# Side-chain changes in a minibinder for Spore-associated protein A

The target is Spore-associated protein A from Streptomycetaceae.

Target sequence: MTAGLLFVSASAAGAVGYGLCGSGHQLVDSAPIGSLGTAYLTWNAKAGTNCVVVVRKEPGAAVSMNAMIGRDDGVQDVDSGYYTSYAGPVFVNGRGSCIDWGGVIQNQEVNRWNSHCG

Starting binder, the first template: QSEEEKEAEKMIEEIKKLMEKKGIKGELEIVIKLMEEKLKKGSVSEQELELLLAKLRFLIRMLSK

Predicted complex (target, then binder):
Amino acid sequence: MTAGLLFVSASAAGAVGYGLCGSGHQLVDSAPIGSLGTAYLTWNAKAGTNCVVVVRKEPGAAVSMNAMIGRDDGVQDVDSGYYTSYAGPVFVNGRGSCIDWGGVIQNQEVNRWNSHCG
Amino acid sequence: QSEEEKEAEKMIEEIKKLMEKKGIKGELEIVIKLMEEKLKKGSVSEQELELLLAKLRFLIRMLSK
């Protein structure tokens, strides 16, 4: 076994969900989706990318979920499906741009518009 | 054709109008065309349609602000 494969346990990526955006992504915002979960917005300054993960408060039977990110020029990424725990990660190059982002869990939705311009 | 399918078609047409108005081209044009083609084939399940409507709502709001 190599010690190096194994950010598995130390990253705790599964515990926070938005660690699925990858190393280098830091949390910069979050928005509650009613009482059902949270949309997390992250940023990787080296790569110039924003990433969204939508994480359920209570994992369980699969329900309708979306994770969504986009820019005014029409660049966008959306992950839609029936999921037990999370939707995403979804990415956009956000350097020099304002970010539209959000998520849906069942009938609950949150969106943030023209945010995190930079 | 269901009410949801009619709504999705209307939303696609609105997105096309917004894209034309804003001069948006490229990747989003391809995405919208693929969504439209899938809808016209009539093979979109109720689950797929629910997910598609959520995506279309986001795109309309993104382009309308």
């Amino acid at each position: 076994m190599t010690a190096g494969l194994l950010f598995v346990s130390a990253s705790a990526a599964g515990a926070v969900g938005y660690g699925l955006c990858g190393s280098g992504h830091q949390l910069v915002d979050s928005a509650p989706i009613g009482s059902l979960g949270t949309a997390y917005l992250t940023w990787n300054a080296k790569a110039g990318t924003n990433c969204v993960v939508v994480v359920r408060k209570e994992p369980g039977a699969a329900v309708s979920m979306n994770a969504m990110i986009g820019r005014d020029d029409g660049v966008q990424d959306v992950d839609s499906g029936y999921y037990t725990s999370y939707a995403g990660p979804v990415f956009v190059n956000g350097r020099g741009s304002c970010i539209d982002w959000g998520g849906v869990i069942q009938n609950q939705e949150v969106n943030r518009w023209n945010s995190h311009c930079g | 054709q269901s009410e949801e399918e009619k709504e999705a078609e209307k939303m696609i047409e609105e997105i096309k109008k917004l894209m034309e108005k804003k001069g948006i081209k490229g990747e989003l044009e391809i995405v919208i065309k693929l969504m439209e083609e899938k809808l016209k084939k009539g093979s979109v399940s109720e689950q797929e349609l629910e997910l598609l409507l959520a995506k279309l709502r986001f795109l309309i709001r993104m382009l309308s602000k």

Every structure and binding outcome here comes from computation, not from experiment.

## E50F/K55F/R61V

What does E50F/K55F/R61V do to the starting binder? Predicted affinity is lower. In the template, Glu50 hydrogen-bonds to target Tyr82, Lys55 rests against target Val78, and Arg61 pairs with target Glu109 while touching Trp113. The variant cannot be placed reliably, and no single change can be blamed.

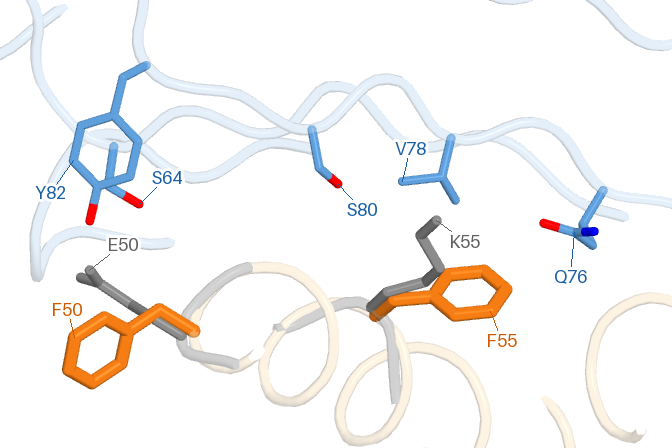
K55F and E50F overlaid on the template's pose, with old side chains gray, new ones orange and target residues, including Val78 and Tyr82, blue. These views use one predicted model apiece and draw its polar contacts as dashes; the text counts only contacts that most of the models share.

## F58I

How does F58I fare? It is inferior by the score. Binder Phe58 lies against target Met68, Ile69, Asp100, Trp101 and Trp113. The variant's position is uncertain, but the smaller, branched isoleucine probably cannot cover this broad patch.

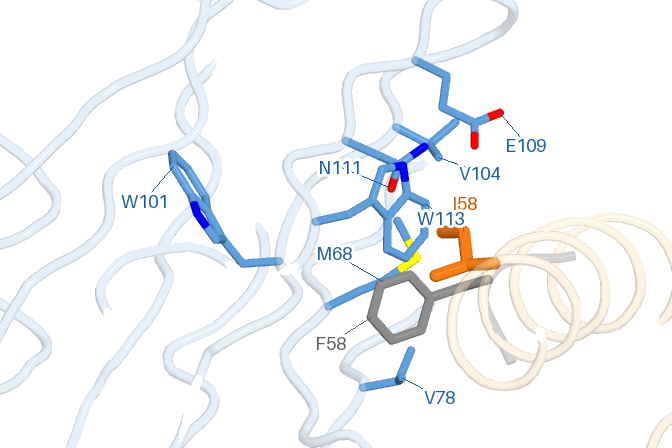
F58I overlaid on the template's pose, near target Met68, Trp101 and Trp113.

## L52M/K55Q

What follows from L52M/K55Q? The predicted gain is large, and this variant becomes the template. Binder Gln55 keeps the contact with target Val78 and adds Met68, while position 52 makes no lasting contact before or after. Binder Leu51 trades target Ser80 and Tyr82 for Met65, Asn66 and Val104, and binder Glu50 loses its hydrogen bond. An uncharged residue may suit the nonpolar Met68 and Val78 better, though neither change is tested alone.

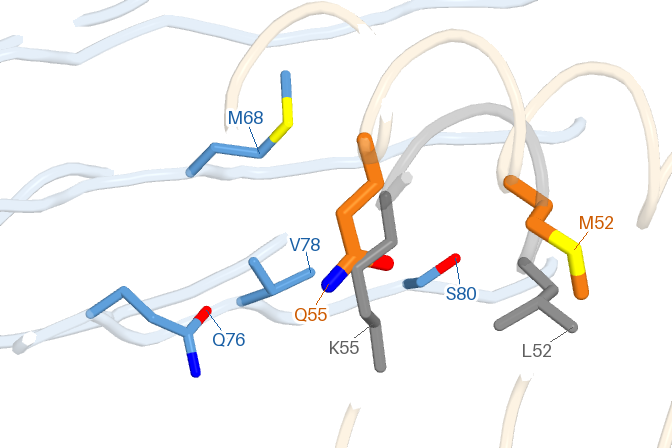
K55Q and L52M, with target Met68, Gln76, Val78 and Ser80.

## L28Q/R61W/M62Q

Does L28Q/R61W/M62Q help or hurt? The modelled interaction gets much weaker. In the template, Leu28 touches target Gln76, Arg61 touches target Trp113, and Met62 lies across target Gly70, Arg71, Gly74 and Asp100. No dependable arrangement emerges for the variant. Making two nonpolar contacts polar could be costly, as could the added bulk of tryptophan.

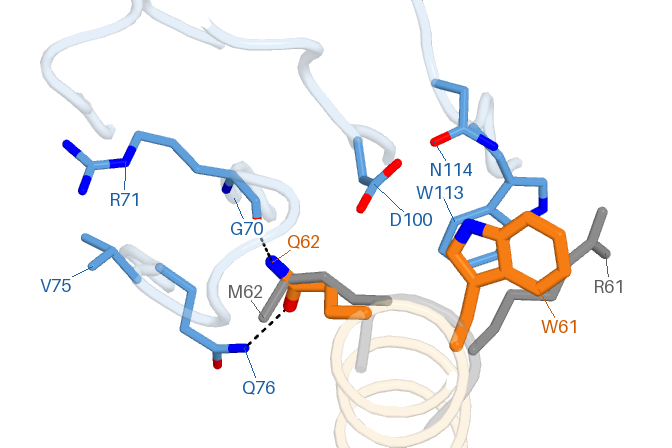
M62Q and R61W, with target Gly70, Arg71, Asp100 and Trp113.

## Q55F

What happens with Q55F? Predicted affinity is far lower. Binder Gln55 touches target Met68 and Val78, whereas the variant has no trustworthy placement. A phenyl ring would seem to suit these nonpolar neighbours, so the contacts do not explain the loss on this template.

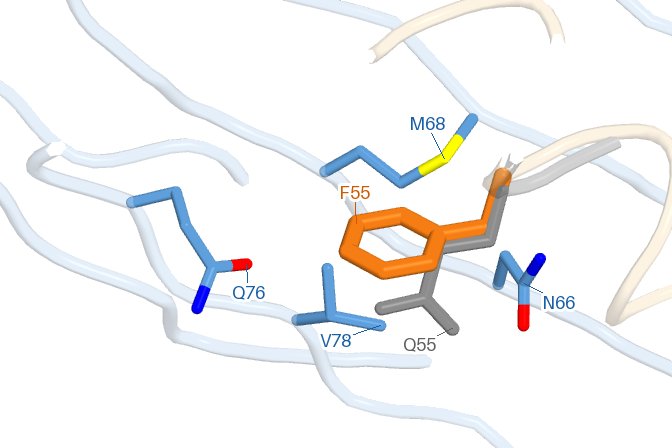
Q55F overlaid on the template's pose, near target Met68 and Val78.

## M62H

How does M62H compare with the template? It is far inferior by the score. Binder Met62 lies over target Gly70 and Gly74, where the lack of side chains exposes the backbone. A rigid, polar ring may follow that surface less well than flexible methionine, although the variant's geometry is uncertain.

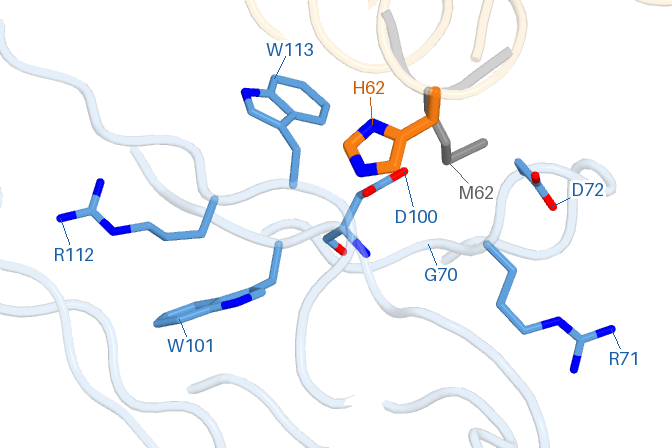
M62H overlaid on the template's pose, near target Gly70, Arg71 and Asp100.

## Q55R

What does Q55R bring? It brings a large predicted loss. The contacts of binder Gln55 with target Met68 and Val78 give way to an unreliable model. Positive charge may be unwelcome here, which would fit the earlier gain when lysine is replaced.

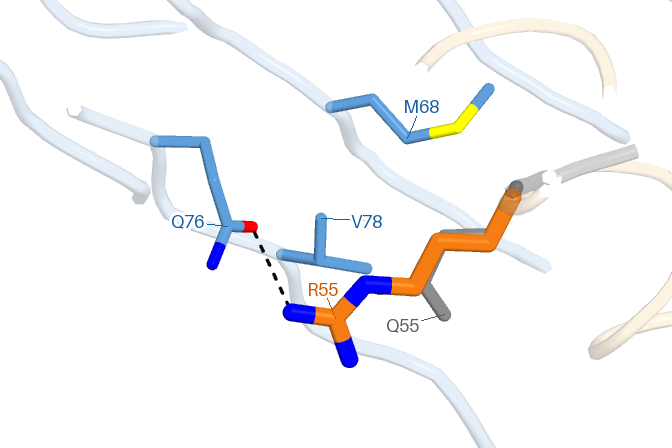
Q55R, with target Met68, Gln76 and Val78.

## V31K/I32L/R61V

Where does V31K/I32L/R61V leave the design? Predicted affinity is higher, and all three changes enter the template. Binder Val61 keeps arginine's contact with target Trp113. Binder Lys31 grazes target Gln76, as valine does, and now also Val78. Position 32 still has no steady contact, and binder Leu28 loosens from target Gln76. A compact nonpolar group may be enough against the tryptophan, but the gain cannot be assigned to one change.

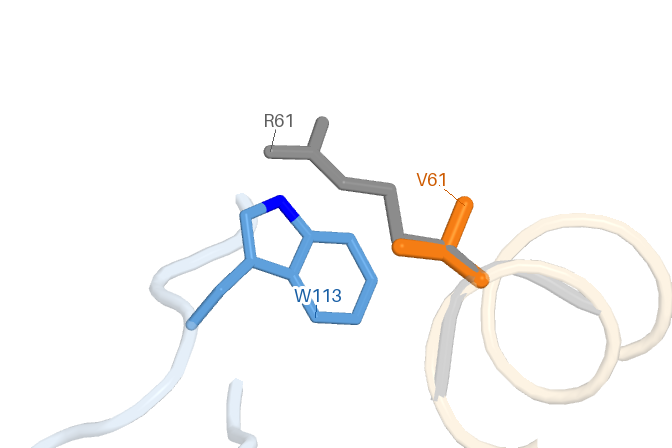
R61V beside target Trp113.

## L28F/V61N

What is the effect of L28F/V61N? The modelled interaction becomes much weaker. Binder Leu28 brushes target Gly74 and Gln76, while Phe28 brushes only Gln76. Binder Asn61 still meets target Trp113. A small polar amide may be a poorer partner for that ring than valine, but these modest contact differences leave the size of the loss unexplained.

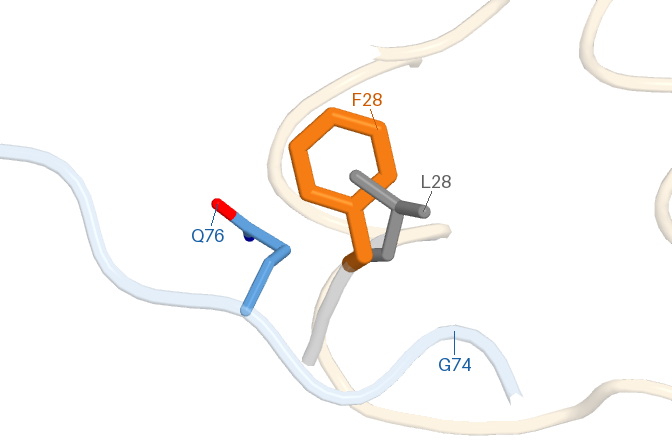
L28F, with target Gly74 and Gln76.

## A54L/M62Y

How does the design respond to A54L/M62Y? It suffers a large predicted loss. Binder Ala54 lightly touches target Asn66, Met68, Val104 and Glu109, and binder Met62 fits against the target's glycines. Either larger replacement might crowd the interface, but the variant is placed too uncertainly to tell.

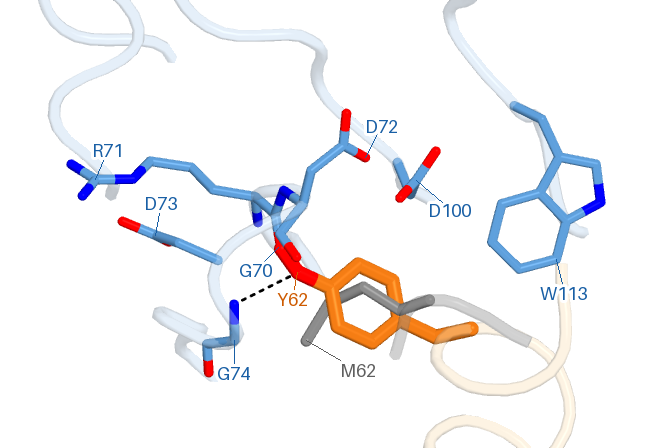
M62Y, with target Gly70, Arg71, Gly74 and Asp100.

## I24V/L28F

What comes of I24V/L28F? The variant is far inferior by the score. Ile24, in a binder loop, touches target Asp73 and Gly74, but the shorter valine reaches only Gly74. Binder Phe28 settles against target Gln76, and binder Gln55 gains a hydrogen bond to target Ser80, so added contacts need not mean improvement. The lost reach may matter, though L28F, shared with another losing variant, is also suspect.

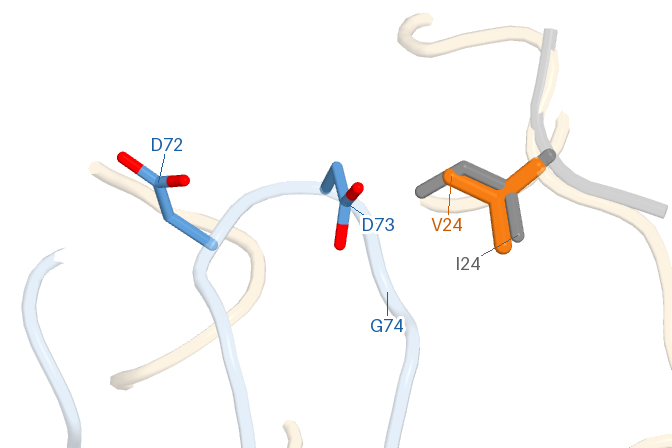
I24V, with target Asp72, Asp73 and Gly74.

## L28I/L51P/R57H

Which way does L28I/L51P/R57H move the prediction? Computed affinity is far lower. In the template, Leu28 is peripheral, Leu51 sits on target Ser64, Met65, Asn66 and Val104, and Arg57 forms a salt bridge with target Glu109. The variant finds no convincing position. Proline probably disturbs the binder's third helix, and mostly neutral histidine is unlikely to preserve the bridge, but these effects are not separated.

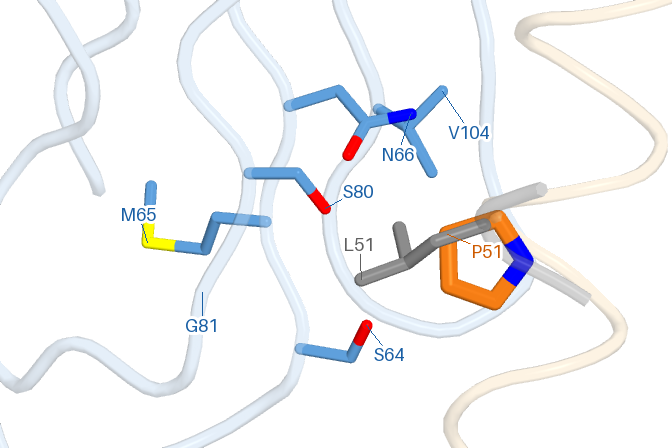
L51P, with target Ser64, Met65, Asn66 and Val104.

## I24E

What does I24E do? It makes the modelled interaction much weaker. Binder Ile24 rests on target Asp73 and Gly74, whereas Glu24 only skims Asp73. Lost packing and repulsion from the target's acidic Asp72 and Asp73 are both plausible causes.

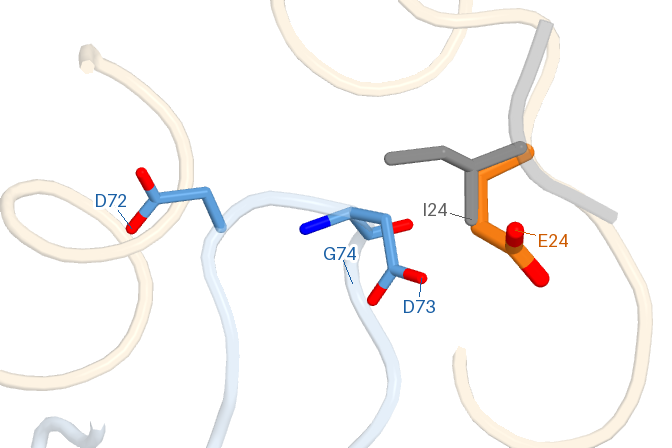
I24E, with target Asp72, Asp73 and Gly74.

## M62E

How does M62E turn out? The predicted loss is large. Binder Met62 touches target Gly70, Arg71, Gly74, Gln76 and Asp100, and no reliable complex is obtained with glutamate. Partly burying a negative charge near Asp100 is probably unfavorable, despite the nearby arginine.

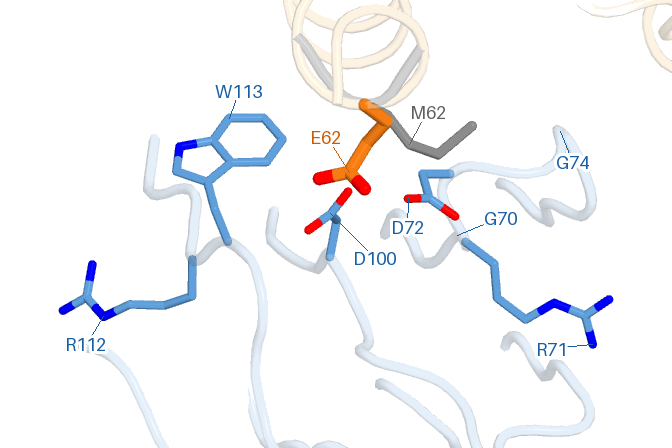
M62E overlaid on the template's pose, near target Gly70, Arg71 and Asp100.

## F58W/V61Y

What results from F58W/V61Y? Predicted affinity is lower. Binder Trp58 keeps most of phenylalanine's contacts, losing target Trp101 but adding Val78 and a hydrogen bond to Asn111. Binder Tyr61 stays on target Trp113. Elsewhere, hydrogen bonds form to target Gln76 and Tyr82, but binder Lys22 loses its bond to the backbone of target Asp72, and binder Leu51 exchanges target Met65 and Asn66 for Tyr82. The larger rings may shift the binder into a poorer overall fit.

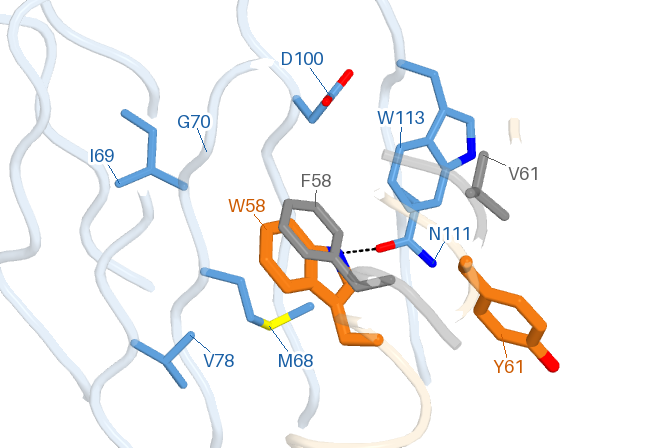
F58W and V61Y, with target Met68, Val78, Asn111 and Trp113.

## Q55F after V31K/I32L/R61V

What does Q55F do on the present template? It is superior by the score and is carried forward. Binder Gln55 here touches only target Val78, while Phe55 covers both Met68 and Val78, a plausible hydrophobic match. Binder Lys31 also gains a hydrogen bond to target Gln76. The same change gives a large predicted loss without V31K/I32L/R61V, so its value depends on that background, though which residue matters is unknown.

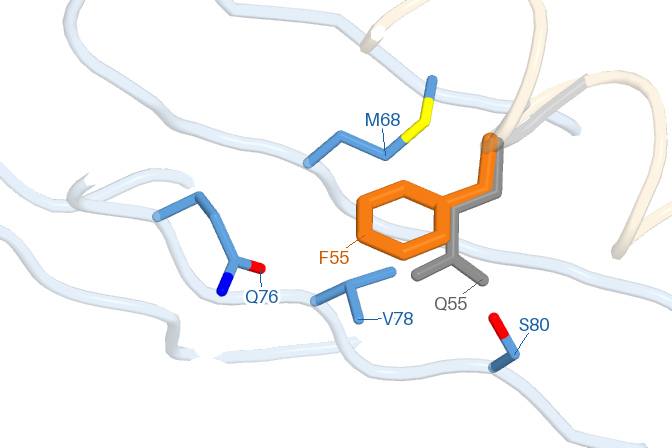
Q55F, with target Met68, Gln76, Val78 and Ser80.

## L51Y

How does L51Y perform? The modelled interaction gets weaker. Binder Leu51 contacts target Ser64, Met65, Asn66, Ser80, Gly81 and Val104. Tyrosine makes a backbone hydrogen bond with Asn66 but packs against only Ser80 and Gly81. The new bond apparently does not repay the loss of leucine's broader fit.

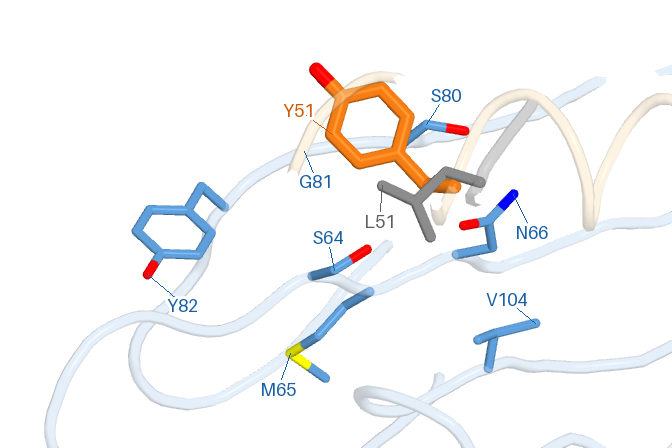
L51Y, with target Asn66, Ser80, Gly81 and Val104.

## K22S/S45I/K65Y

What is the outcome of K22S/S45I/K65Y? Predicted affinity is far lower. Binder Ser22 lacks lysine's hydrogen bond to the backbone of target Asp72, and position 45 has no lasting contact either way. Binder Tyr65 lies against target Trp113 and Asn114 but gives up the salt bridge to Asp100 and the hydrogen bond to Asn114. Removing two lysines beside an acidic region probably hurts, though their shares are unknown.

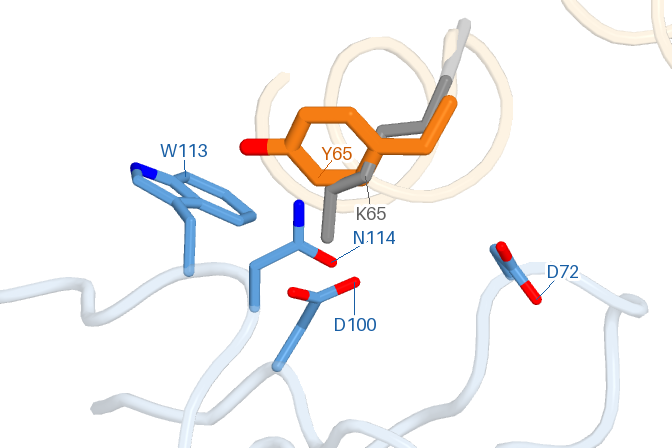
K65Y, with target Asp72, Asp100, Trp113 and Asn114.

## L51Y/M62N

How does L51Y/M62N compare? It is far inferior by the score. Binder Leu51 and Met62 both make broad contacts in the template, and the variant cannot be positioned with confidence. Since L51Y alone costs less, the short, polar asparagine probably adds to the loss by failing to cover target Gly70 and Gly74.

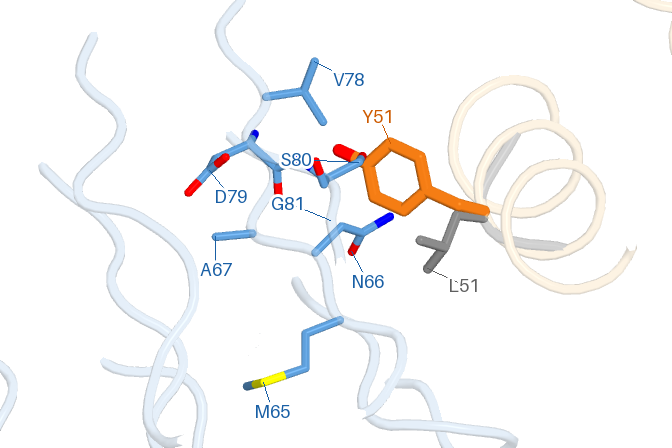
L51Y overlaid on the template's pose, near target Met65, Asn66, Ser80 and Gly81.

## V31K/I32L/L52M/K55F/R61V

The best design overall carries V31K/I32L/L52M/K55F/R61V. Its predicted affinity is far higher than that of the starting binder, and its interface is modelled with confidence.

Final sequence: QSEEEKEAEKMIEEIKKLMEKKGIKGELEIKLKLMEEKLKKGSVSEQELELMLAFLRFLIVMLSK

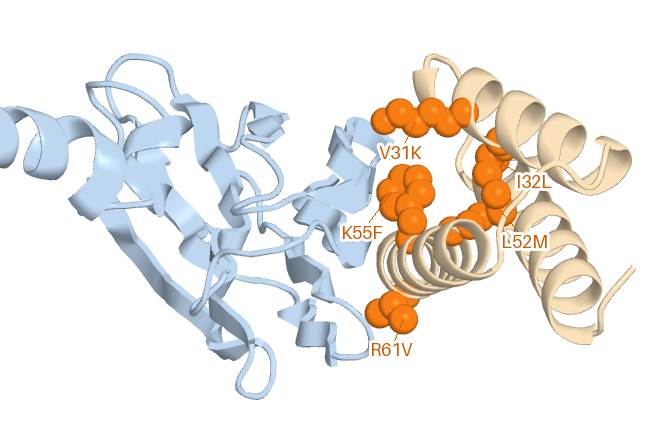
The whole final complex, with the target pale blue, the binder pale orange and side chains that differ from the start as orange spheres.

The predictions favor a largely nonpolar face on the binder's third helix, laid across the target's strands. This means leucine at 51 against target Met65, Asn66 and Val104, phenylalanine at 58 against target Met68, Trp101 and Trp113, and flexible methionine at 62 over target Gly70 and Gly74. Valine at 61 appears sufficient against target Trp113. Position 55 does best uncharged beside target Met68 and Val78, with phenylalanine favored only in the background containing V31K/I32L/R61V.

Around this core, the favored binder keeps Ile24 on target Asp73 and Gly74, and offers Lys31 to target Gln76. Its basic Lys22, Arg57 and Lys65 meet the target's Asp72 backbone, Glu109 and Asp100 respectively, although none is tested alone. The predictions disfavor polar or charged replacements at 62, isoleucine at 58, arginine at 55, tyrosine at 51 and negative charge at 24. On the less direct evidence of combined changes, they also disfavor proline within the third helix, phenylalanine at 28 and extra bulk at 54, 58, 61 or 62.